# Design review: a helical minibinder for the flagellar secretion chaperone FliS

Target, FliS from Nitrospirota: MTNHSGANPYQHDQISSADPVELIVLLYDGAIQRIKYASQEMVKGNHLASGIALYRALAILAELRKSLNMQDGGEVAVNLDRLYLFMHEELVKGNLERKPERLDKVLPMLSDFREAWVEIANQAKTAAAAAASAARAGAAAYRGASEPAGLAIKA

Starting binder, 77 residues: SDEEEMALELYRQLLKADGKRYGVDLTEEEIDAILEAIGIEEVVRRVRERIREALNSPEIRKKLGKKIDKLEKKWLD

Computed backbone of the complex, before any changes:
Amino acid sequence: MTNHSGANPYQHDQISSADPVELIVLLYDGAIQRIKYASQEMVKGNHLASGIALYRALAILAELRKSLNMQDGGEVAVNLDRLYLFMHEELVKGNLERKPERLDKVLPMLSDFREAWVEIANQAKTAAAAAASAARAGAAAYRGASEPAGLAIKA
Amino acid sequence: SDEEEMALELYRQLLKADGKRYGVDLTEEEIDAILEAIGIEEVVRRVRERIREALNSPEIRKKLGKKIDKLEKKWLD
Repeated sequence: MTNHSGANPYQHDQISSADPVELIVLLYDGAIQRIKYASQEMVKGNHLASGIALYRALAILAELRKSLNMQDGGEVAVNLDRLYLFMHEELVKGNLERKPERLDKVLPMLSDFREAWVEIANQAKTAAAAAASAARAGAAAYRGASEPAGLAIKA
Repeated sequence: SDEEEMALELYRQLLKADGKRYGVDLTEEEIDAILEAIGIEEVVRRVRERIREALNSPEIRKKLGKKIDKLEKKWLD
């Protein structure tokens, strides 16, 4: 009984079982939080703090764009790139012009995109929950070098 | 750097989610030890690989396409 112990640190690292869509949602949340903060600081006249937060949000968008496979990603990759570019340009303009409303305009865009990714993540969780339910009877045997129980190889 | 800091924070959250999935509440100290053992360059590589996987998966692309078409129309048209 043992659910506790597949917890070898290297096994967690080897697990690509984590839903990669969850990571995208986290990136969107990071960008949203930073843009909200940047807008608030811009309204207060704290342009240094605003600019630093905005730069970090722009870095998130740049990473998303760099990760797109434009050669093989089809129309979805192209459309995503166009939308990310639009957001990037609005944020840059908002910073240069010191117009918080340009920053605020990006927030509902990011929220809409985040919601789309969350819906996809939820579909994956439903499928994973069904699979986990089926697998639970035999899964106890897989243990890494977490070591206290010493039962790692049985499965 | 900002990329490294972002990657570390994201991977930390991923480890917490994986731990919860296996019924293991990793402490911050345990997570720090895991990240140190992996090394920052490898953490960045793994985070980038997962971002690419999500953005370019054919299955995800199929599910996402209709949603992206709607968003493009809403925001760019």

The site is mostly helical. Binder helices 1 and 3 cover a nonpolar patch formed by target Pro20, Leu23, Ile24, Leu26 and Leu27, next to a target loop that includes Asp13 and Ile15. Binder helix 4 lies between the target helix carrying Asn79, Leu80 and Leu83 and the one carrying Asp112, Phe113 and Trp117.

All structures and binding changes described here are computed, and none has been confirmed by measurement. Each variant mutates the binder and is compared with the baseline, the best design so far, which is initially the starting sequence.

## p.Val47Ile

Binder Val47, in helix 3, only grazes target Leu23. If p.Val47Ile were made, binding would be expected to stay about the same. Isoleucine rests against Leu23, while binder Met6 loses contact with target Leu27, so the changes may offset each other. Val47 stays.

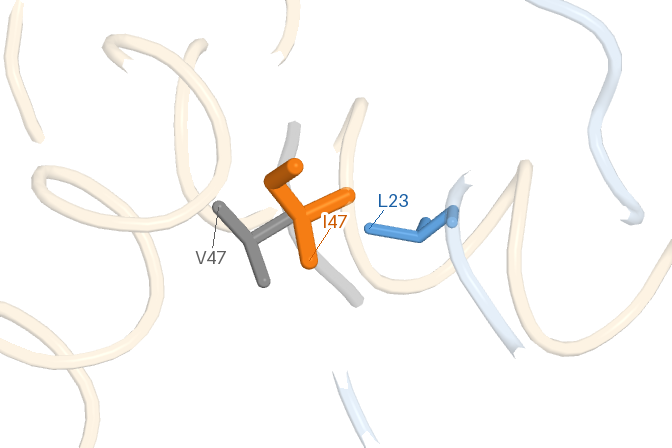
The p.Val47Ile mutation beside target Leu23, with the old side chain in gray, the new one in orange and the target in blue. Dashes in these pictures mark polar contacts in a single prediction; the text follows the consensus of the predictions, so the two can differ.

## p.Ile51Val

Binder Ile51, in helix 3, nestles among target Leu23, Ile24, Leu27 and Ser67. In our calculations, p.Ile51Val is predicted to weaken binding. The variant has no reliable model, but removing a carbon probably leaves this largely nonpolar hollow underfilled. Ile51 stays.

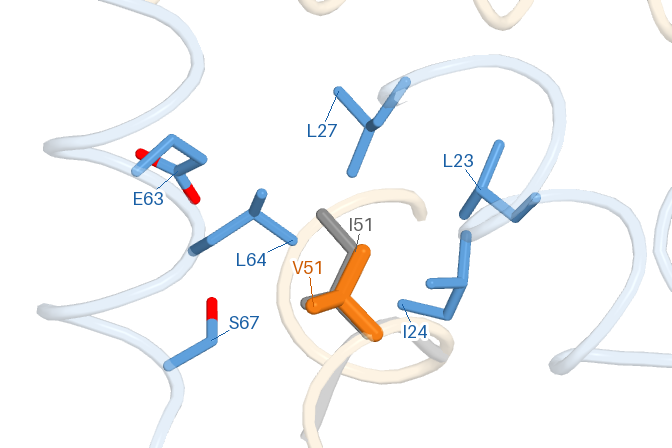
The p.Ile51Val mutation among target Leu23, Ile24, Leu27 and Ser67.

## p.Asp18Lys

Binder Asp18, in helix 1, brushes target His12, Ile15, Ser17 and Ala18. The charge reversal p.Asp18Lys is predicted to be binding-neutral. Lysine only skims target Ile15, and binder Asp2 gains a hydrogen bond to target Tyr55. Neither charge at position 18 finds a partner in these models, which may explain the tie. The baseline stands.

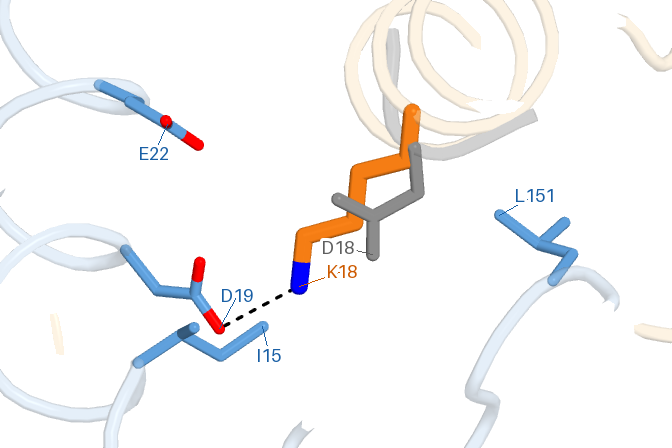
The p.Asp18Lys mutation near target Ile15, Asp19 and Glu22, with the old binder overlaid on the new pose.

## p.Ile68Trp

Binder Ile68, in helix 4, sits against target Asn79 and Leu80. With p.Ile68Trp, binding would be expected to suffer. Tryptophan keeps those neighbors and also reaches target Leu83 and Phe113. The broader contact does not explain the loss, though fitting a rigid indole between target helices may impose strain. Ile68 stays.

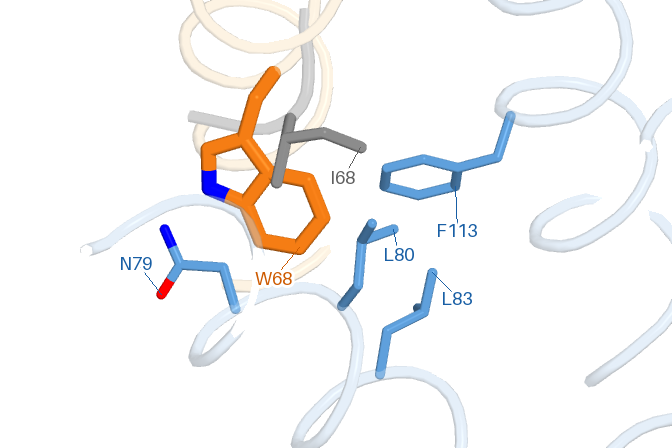
The p.Ile68Trp mutation with target Asn79, Leu80, Leu83 and Phe113.

## p.Arg50Asn

Binder Arg50, in helix 3, hydrogen-bonds to the backbone of target Ile15. Our calculations predict that p.Arg50Asn leaves binding essentially unchanged. Asparagine gives up that bond and scarcely reaches target Pro20 and Leu23, suggesting that the bond contributes little overall. The mutation is not kept.

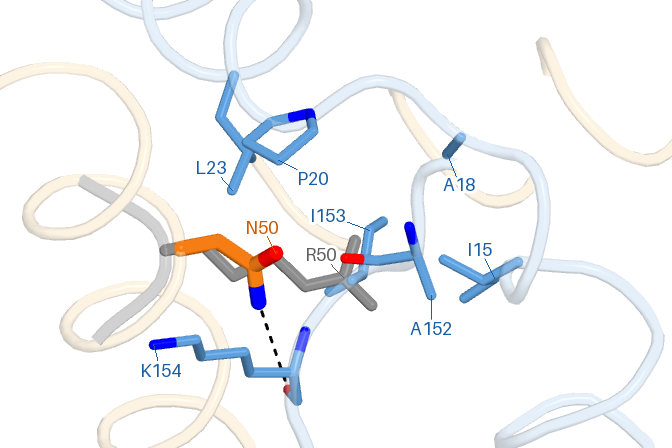
The p.Arg50Asn mutation near target Ile15, Ala18, Pro20 and Leu23.

## p.Glu72Phe

Binder Glu72, in helix 4, hydrogen-bonds to target Asn79 and forms a salt bridge with target Arg82. As modelled, p.Glu72Phe is binding-neutral. The ring lies against target Asn79, Arg82 and Leu83, apparently trading polar bonds for packing of similar value. Binder Glu3 also loses its salt bridge to target Lys66. The baseline stands.

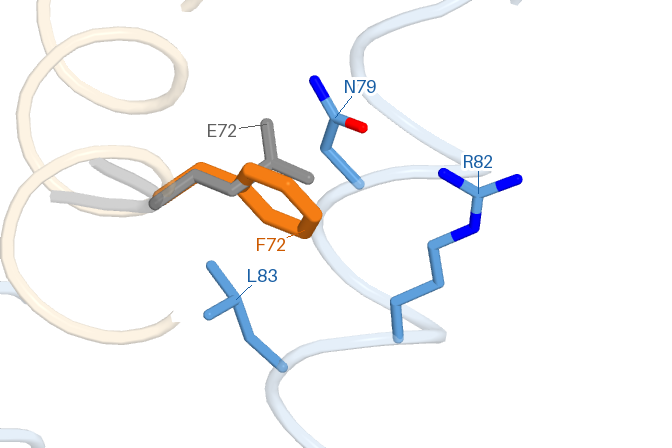
The p.Glu72Phe mutation with target Asn79, Arg82 and Leu83.

## p.Ile68Ala

This mutation trims binder Ile68, the neighbor of target Asn79 and Leu80, to a methyl side chain. If it were made, predicted binding would be severely compromised. The binder cannot be placed with confidence. Taken with the tryptophan result, this suggests that the position needs a medium-sized hydrophobic residue. Ile68 stays.

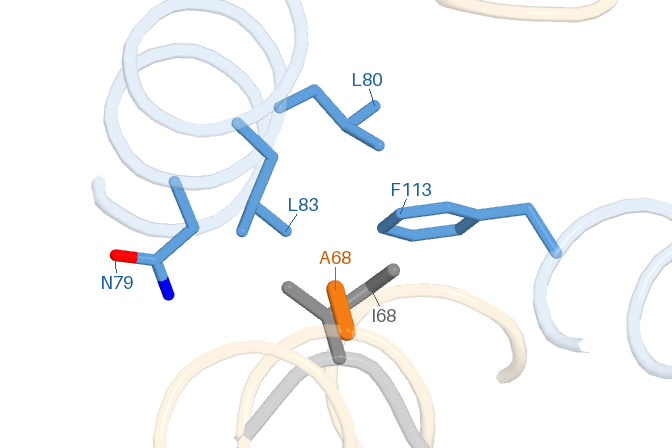
The p.Ile68Ala mutation with target Asn79, Leu80, Leu83 and Phe113.

## p.Arg50Glu

This mutation reverses the charge of binder Arg50, which donates a hydrogen bond to the target Ile15 backbone. In our calculations, p.Arg50Glu is predicted to weaken binding. No dependable pose emerges. Since neutral asparagine is tolerated, the likely cost is a carboxylate beside nonpolar target Pro20 and Leu23. The mutation is dropped.

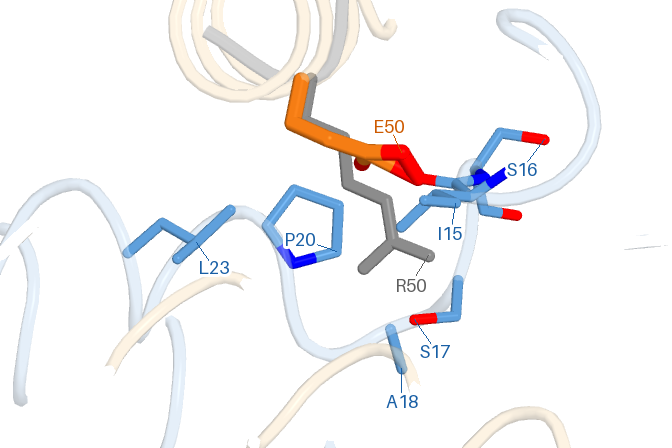
The p.Arg50Glu mutation near target Ile15, Ala18, Pro20 and Leu23.

## p.Leu71Val

Binder Leu71, in helix 4, leans on target Asp112 and Phe113. The p.Leu71Val mutation is a predicted loss for binding. Its contacts are uncertain, but valine is shorter and less suited to a helix, and either property could loosen the fit against Phe113. Leu71 stays.

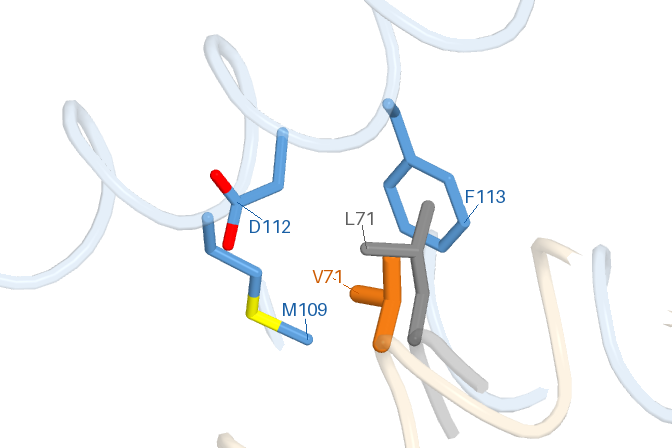
The p.Leu71Val mutation with target Met109, Asp112 and Phe113.

## p.Lys67Gln

Binder Lys67, in helix 4, lies along target Ala116 and forms a salt bridge with target Glu119. If p.Lys67Gln were made, binding would be expected to weaken. The modelled complex is too uncertain to interpret, but neutral glutamine cannot keep the ion pair, which is a plausible cause. Lys67 stays.

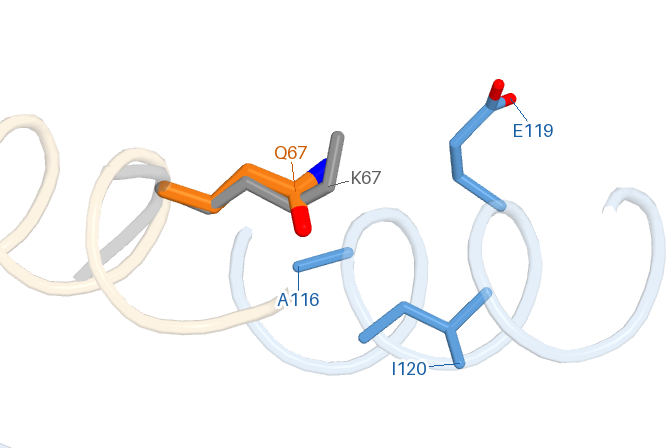
The p.Lys67Gln mutation with target Ala116, Glu119 and Ile120.

## p.Asp18Ser

This mutation removes the charge from binder Asp18, which lightly touches target His12, Ile15, Ser17 and Ala18. Our calculations predict about the same binding with p.Asp18Ser. Serine makes no lasting target contact, consistent with this position contributing little on this baseline. It is not carried forward.

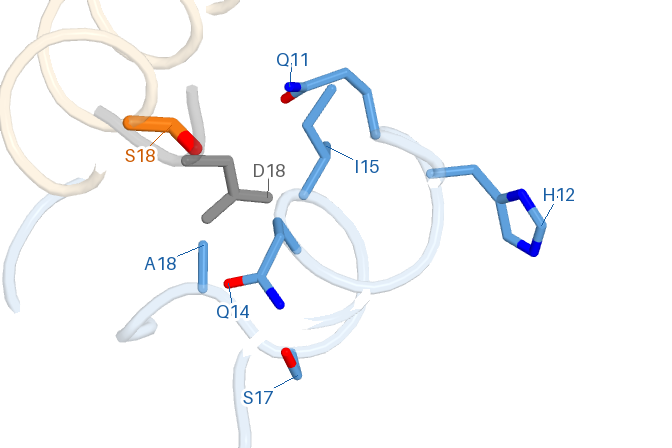
The p.Asp18Ser mutation near target His12, Ile15, Ser17 and Ala18.

## p.Arg50Met

Here a nonpolar side chain replaces binder Arg50 and its hydrogen bond to the target Ile15 backbone. The p.Arg50Met mutation is a predicted gain for binding. Methionine settles against target Ala18, Pro20 and Leu23. Its flexible, uncharged chain probably suits a hydrophobic patch that asparagine hardly reaches and glutamate matches poorly. This variant becomes the baseline.

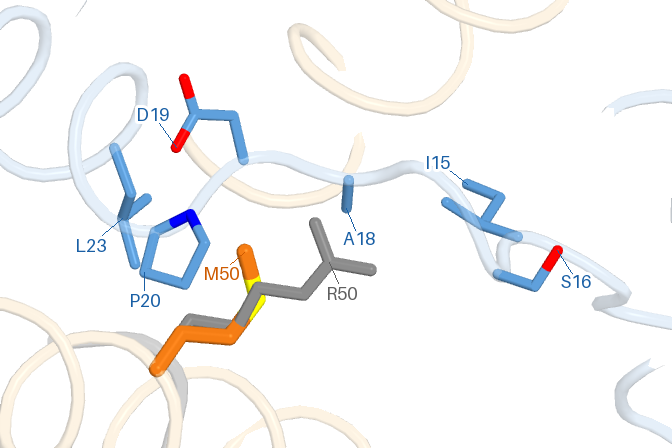
The p.Arg50Met mutation with target Ile15, Ala18, Pro20 and Leu23.

## p.Met50Tyr

Binder Met50 now covers target Ala18, Pro20 and Leu23. If p.Met50Tyr were made, predicted binding would be compromised. Tyrosine meets target Ile15 and Leu23 but leaves Ala18 and Pro20, suggesting that a stiff ring follows this surface less well than a flexible chain. Met50 stays.

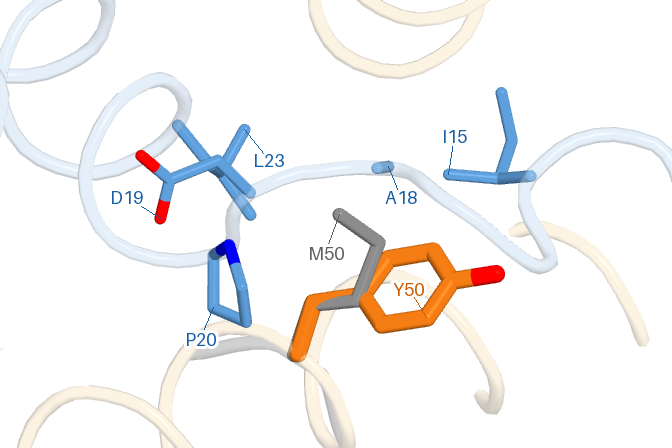
The p.Met50Tyr mutation with target Ile15, Ala18, Pro20 and Leu23.

## p.Glu72Phe with Met50 present

On this baseline, binder Glu72 still hydrogen-bonds to target Asn79 and pairs with target Arg82. In our calculations, p.Glu72Phe is predicted to strengthen binding. The ring now contacts target Asn79, Leu80 and Phe113. Binder Trp75 gains packing against target Asp112, while binder Ile60 and Ile68 lose some contacts. A more hydrophobic seat for the ring may explain why a previously neutral mutation helps, though the contacts do not show how Met50 would bring that about. Phe72 joins Met50 in the baseline.

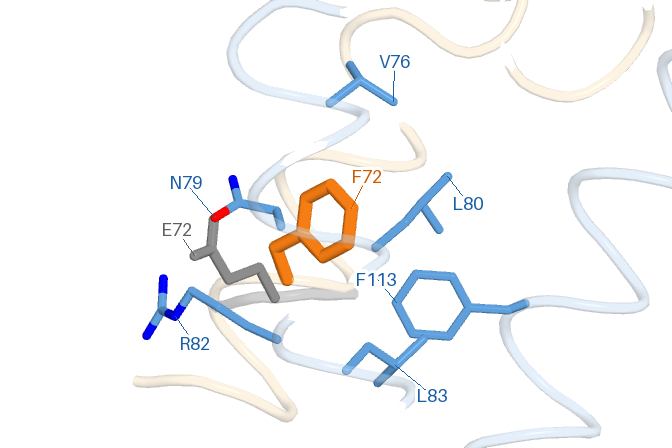
The p.Glu72Phe mutation with target Asn79, Leu80, Arg82 and Phe113.

## p.Gly23Gln

Binder Gly23, in the loop after helix 1, makes only glancing contact with target Arg136. The p.Gly23Gln mutation is a large predicted loss for binding. Glutamine finds no stable partner and the binder shifts, separating its Phe72 from target Leu80 and breaking the salt bridge from its Glu3 to target Lys66. Glycine may permit a backbone turn that glutamine disfavors. Gly23 stays.

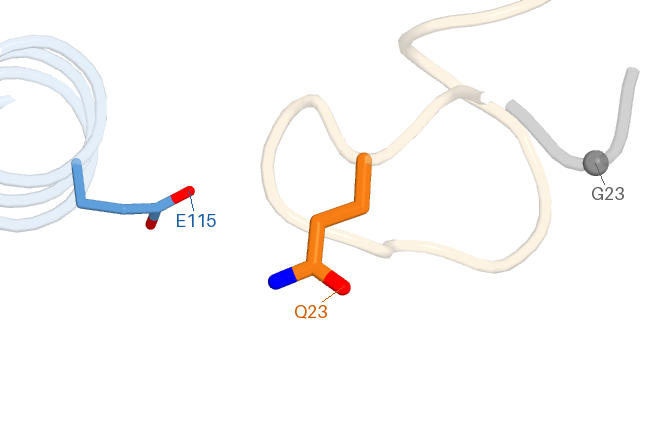
The p.Gly23Gln mutation and target Glu115, with the old binder overlaid on the new pose.

## p.Glu30Asp

Binder Glu30, in helix 2, has no persistent target contact. With p.Glu30Asp, binding would be expected to remain much the same. Aspartate also stays unengaged and keeps the charge, which probably explains the result. The baseline stands.

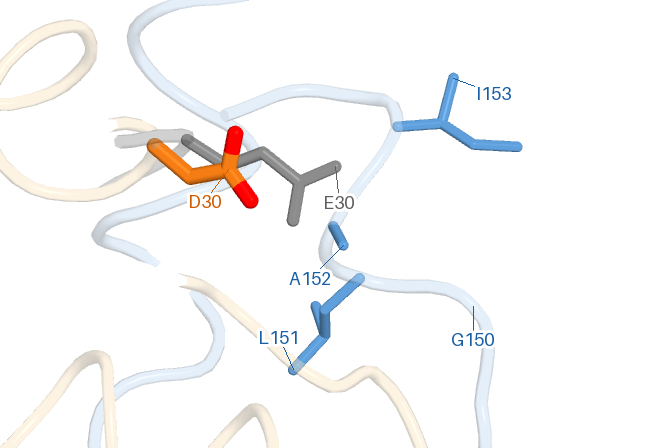
The p.Glu30Asp mutation with target Gly150, Leu151, Ala152 and Ile153.

## p.Asp18Lys with Met50 and Phe72 present

Binder Asp18 now hydrogen-bonds to target Ser17. On this baseline, p.Asp18Lys is a predicted gain for binding. Lysine forms salt bridges with target Asp13 and Asp19 and a hydrogen bond to the backbone of target Gln14.

Neighboring contacts rearrange too. Binder Tyr11 trades packing against target Ile15 for a hydrogen bond to Asp13, and binder Leu14 trades target Leu26 for Asp19. The positive charge probably helps because it now reaches acidic partners that it misses on the starting design. Lys18 enters the baseline.

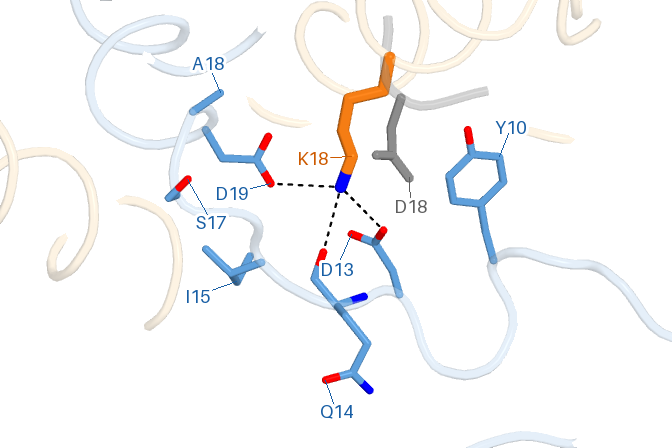
The p.Asp18Lys mutation with target Asp13, Gln14, Ser17 and Asp19.

## p.Glu30Asp with Lys18, Met50 and Phe72 present

Binder Glu30 still has no regular partner on the target. Our calculations predict that p.Glu30Asp leaves binding about unchanged. Aspartate gains no partner either, so the position appears to lie outside the interface. Glu30 stays.

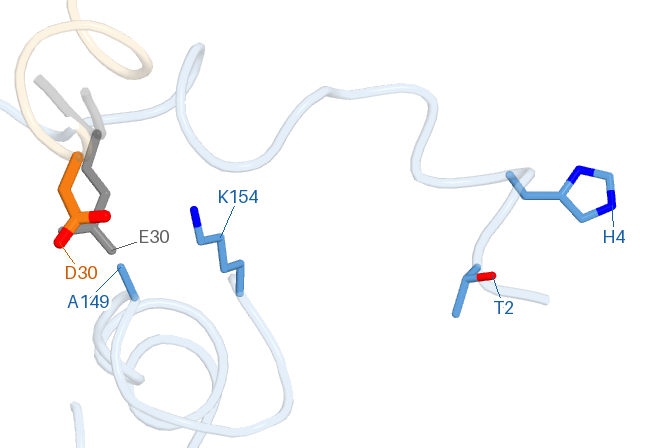
The p.Glu30Asp mutation with target Thr2, His4, Ala149 and Lys154.

## p.Asp18Lys + p.Arg50Met + p.Glu72Phe

The best design of the series carries these three mutations. Its predicted binding ranks far above that of the start, and its interface is modelled with confidence.

Final binder: SDEEEMALELYRQLLKAKGKRYGVDLTEEEIDAILEAIGIEEVVRRVREMIREALNSPEIRKKLGKKIDKLFKKWLD

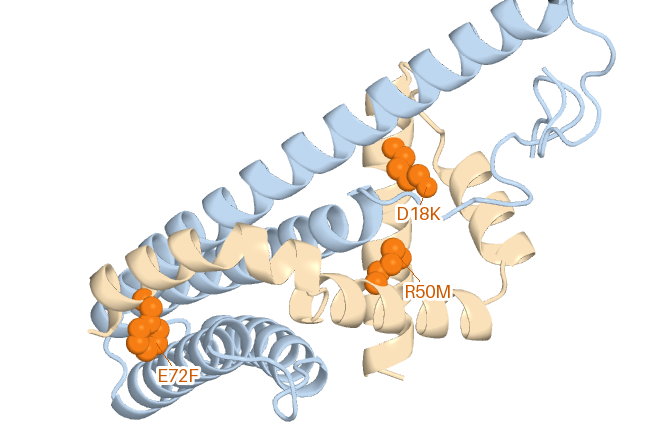
The whole final complex, with the target in pale blue, the binder in pale orange and the side chains changed by p.Asp18Lys + p.Arg50Met + p.Glu72Phe as orange spheres.

## What FliS wants from a binder

The predictions favor closely fitted hydrophobic side chains. On binder helix 3, that means flexible Met50 over target Pro20 and Leu23, and Ile51 against target Ile24 and Leu27. On helix 4, it means Ile68 and Leu71 beside target Phe113. Binder Phe72 is favored once Met50 is present, although its seat varies and it rests on target Asn79 and Arg82 in the final model. Binder Leu10, Leu55, Leu64 and Trp75 also line the interface, but no variant tests them.

At the edges, the predictions favor lysines that reach target acids: binder Lys67 for Glu119 and, with Met50 and Phe72 present, binder Lys18 for Asp13 and Asp19. They argue against shrinking binder positions 51, 68 or 71, placing tryptophan at 68, using glutamate or tyrosine at 50, and replacing Lys67 or the loop residue Gly23 with glutamine.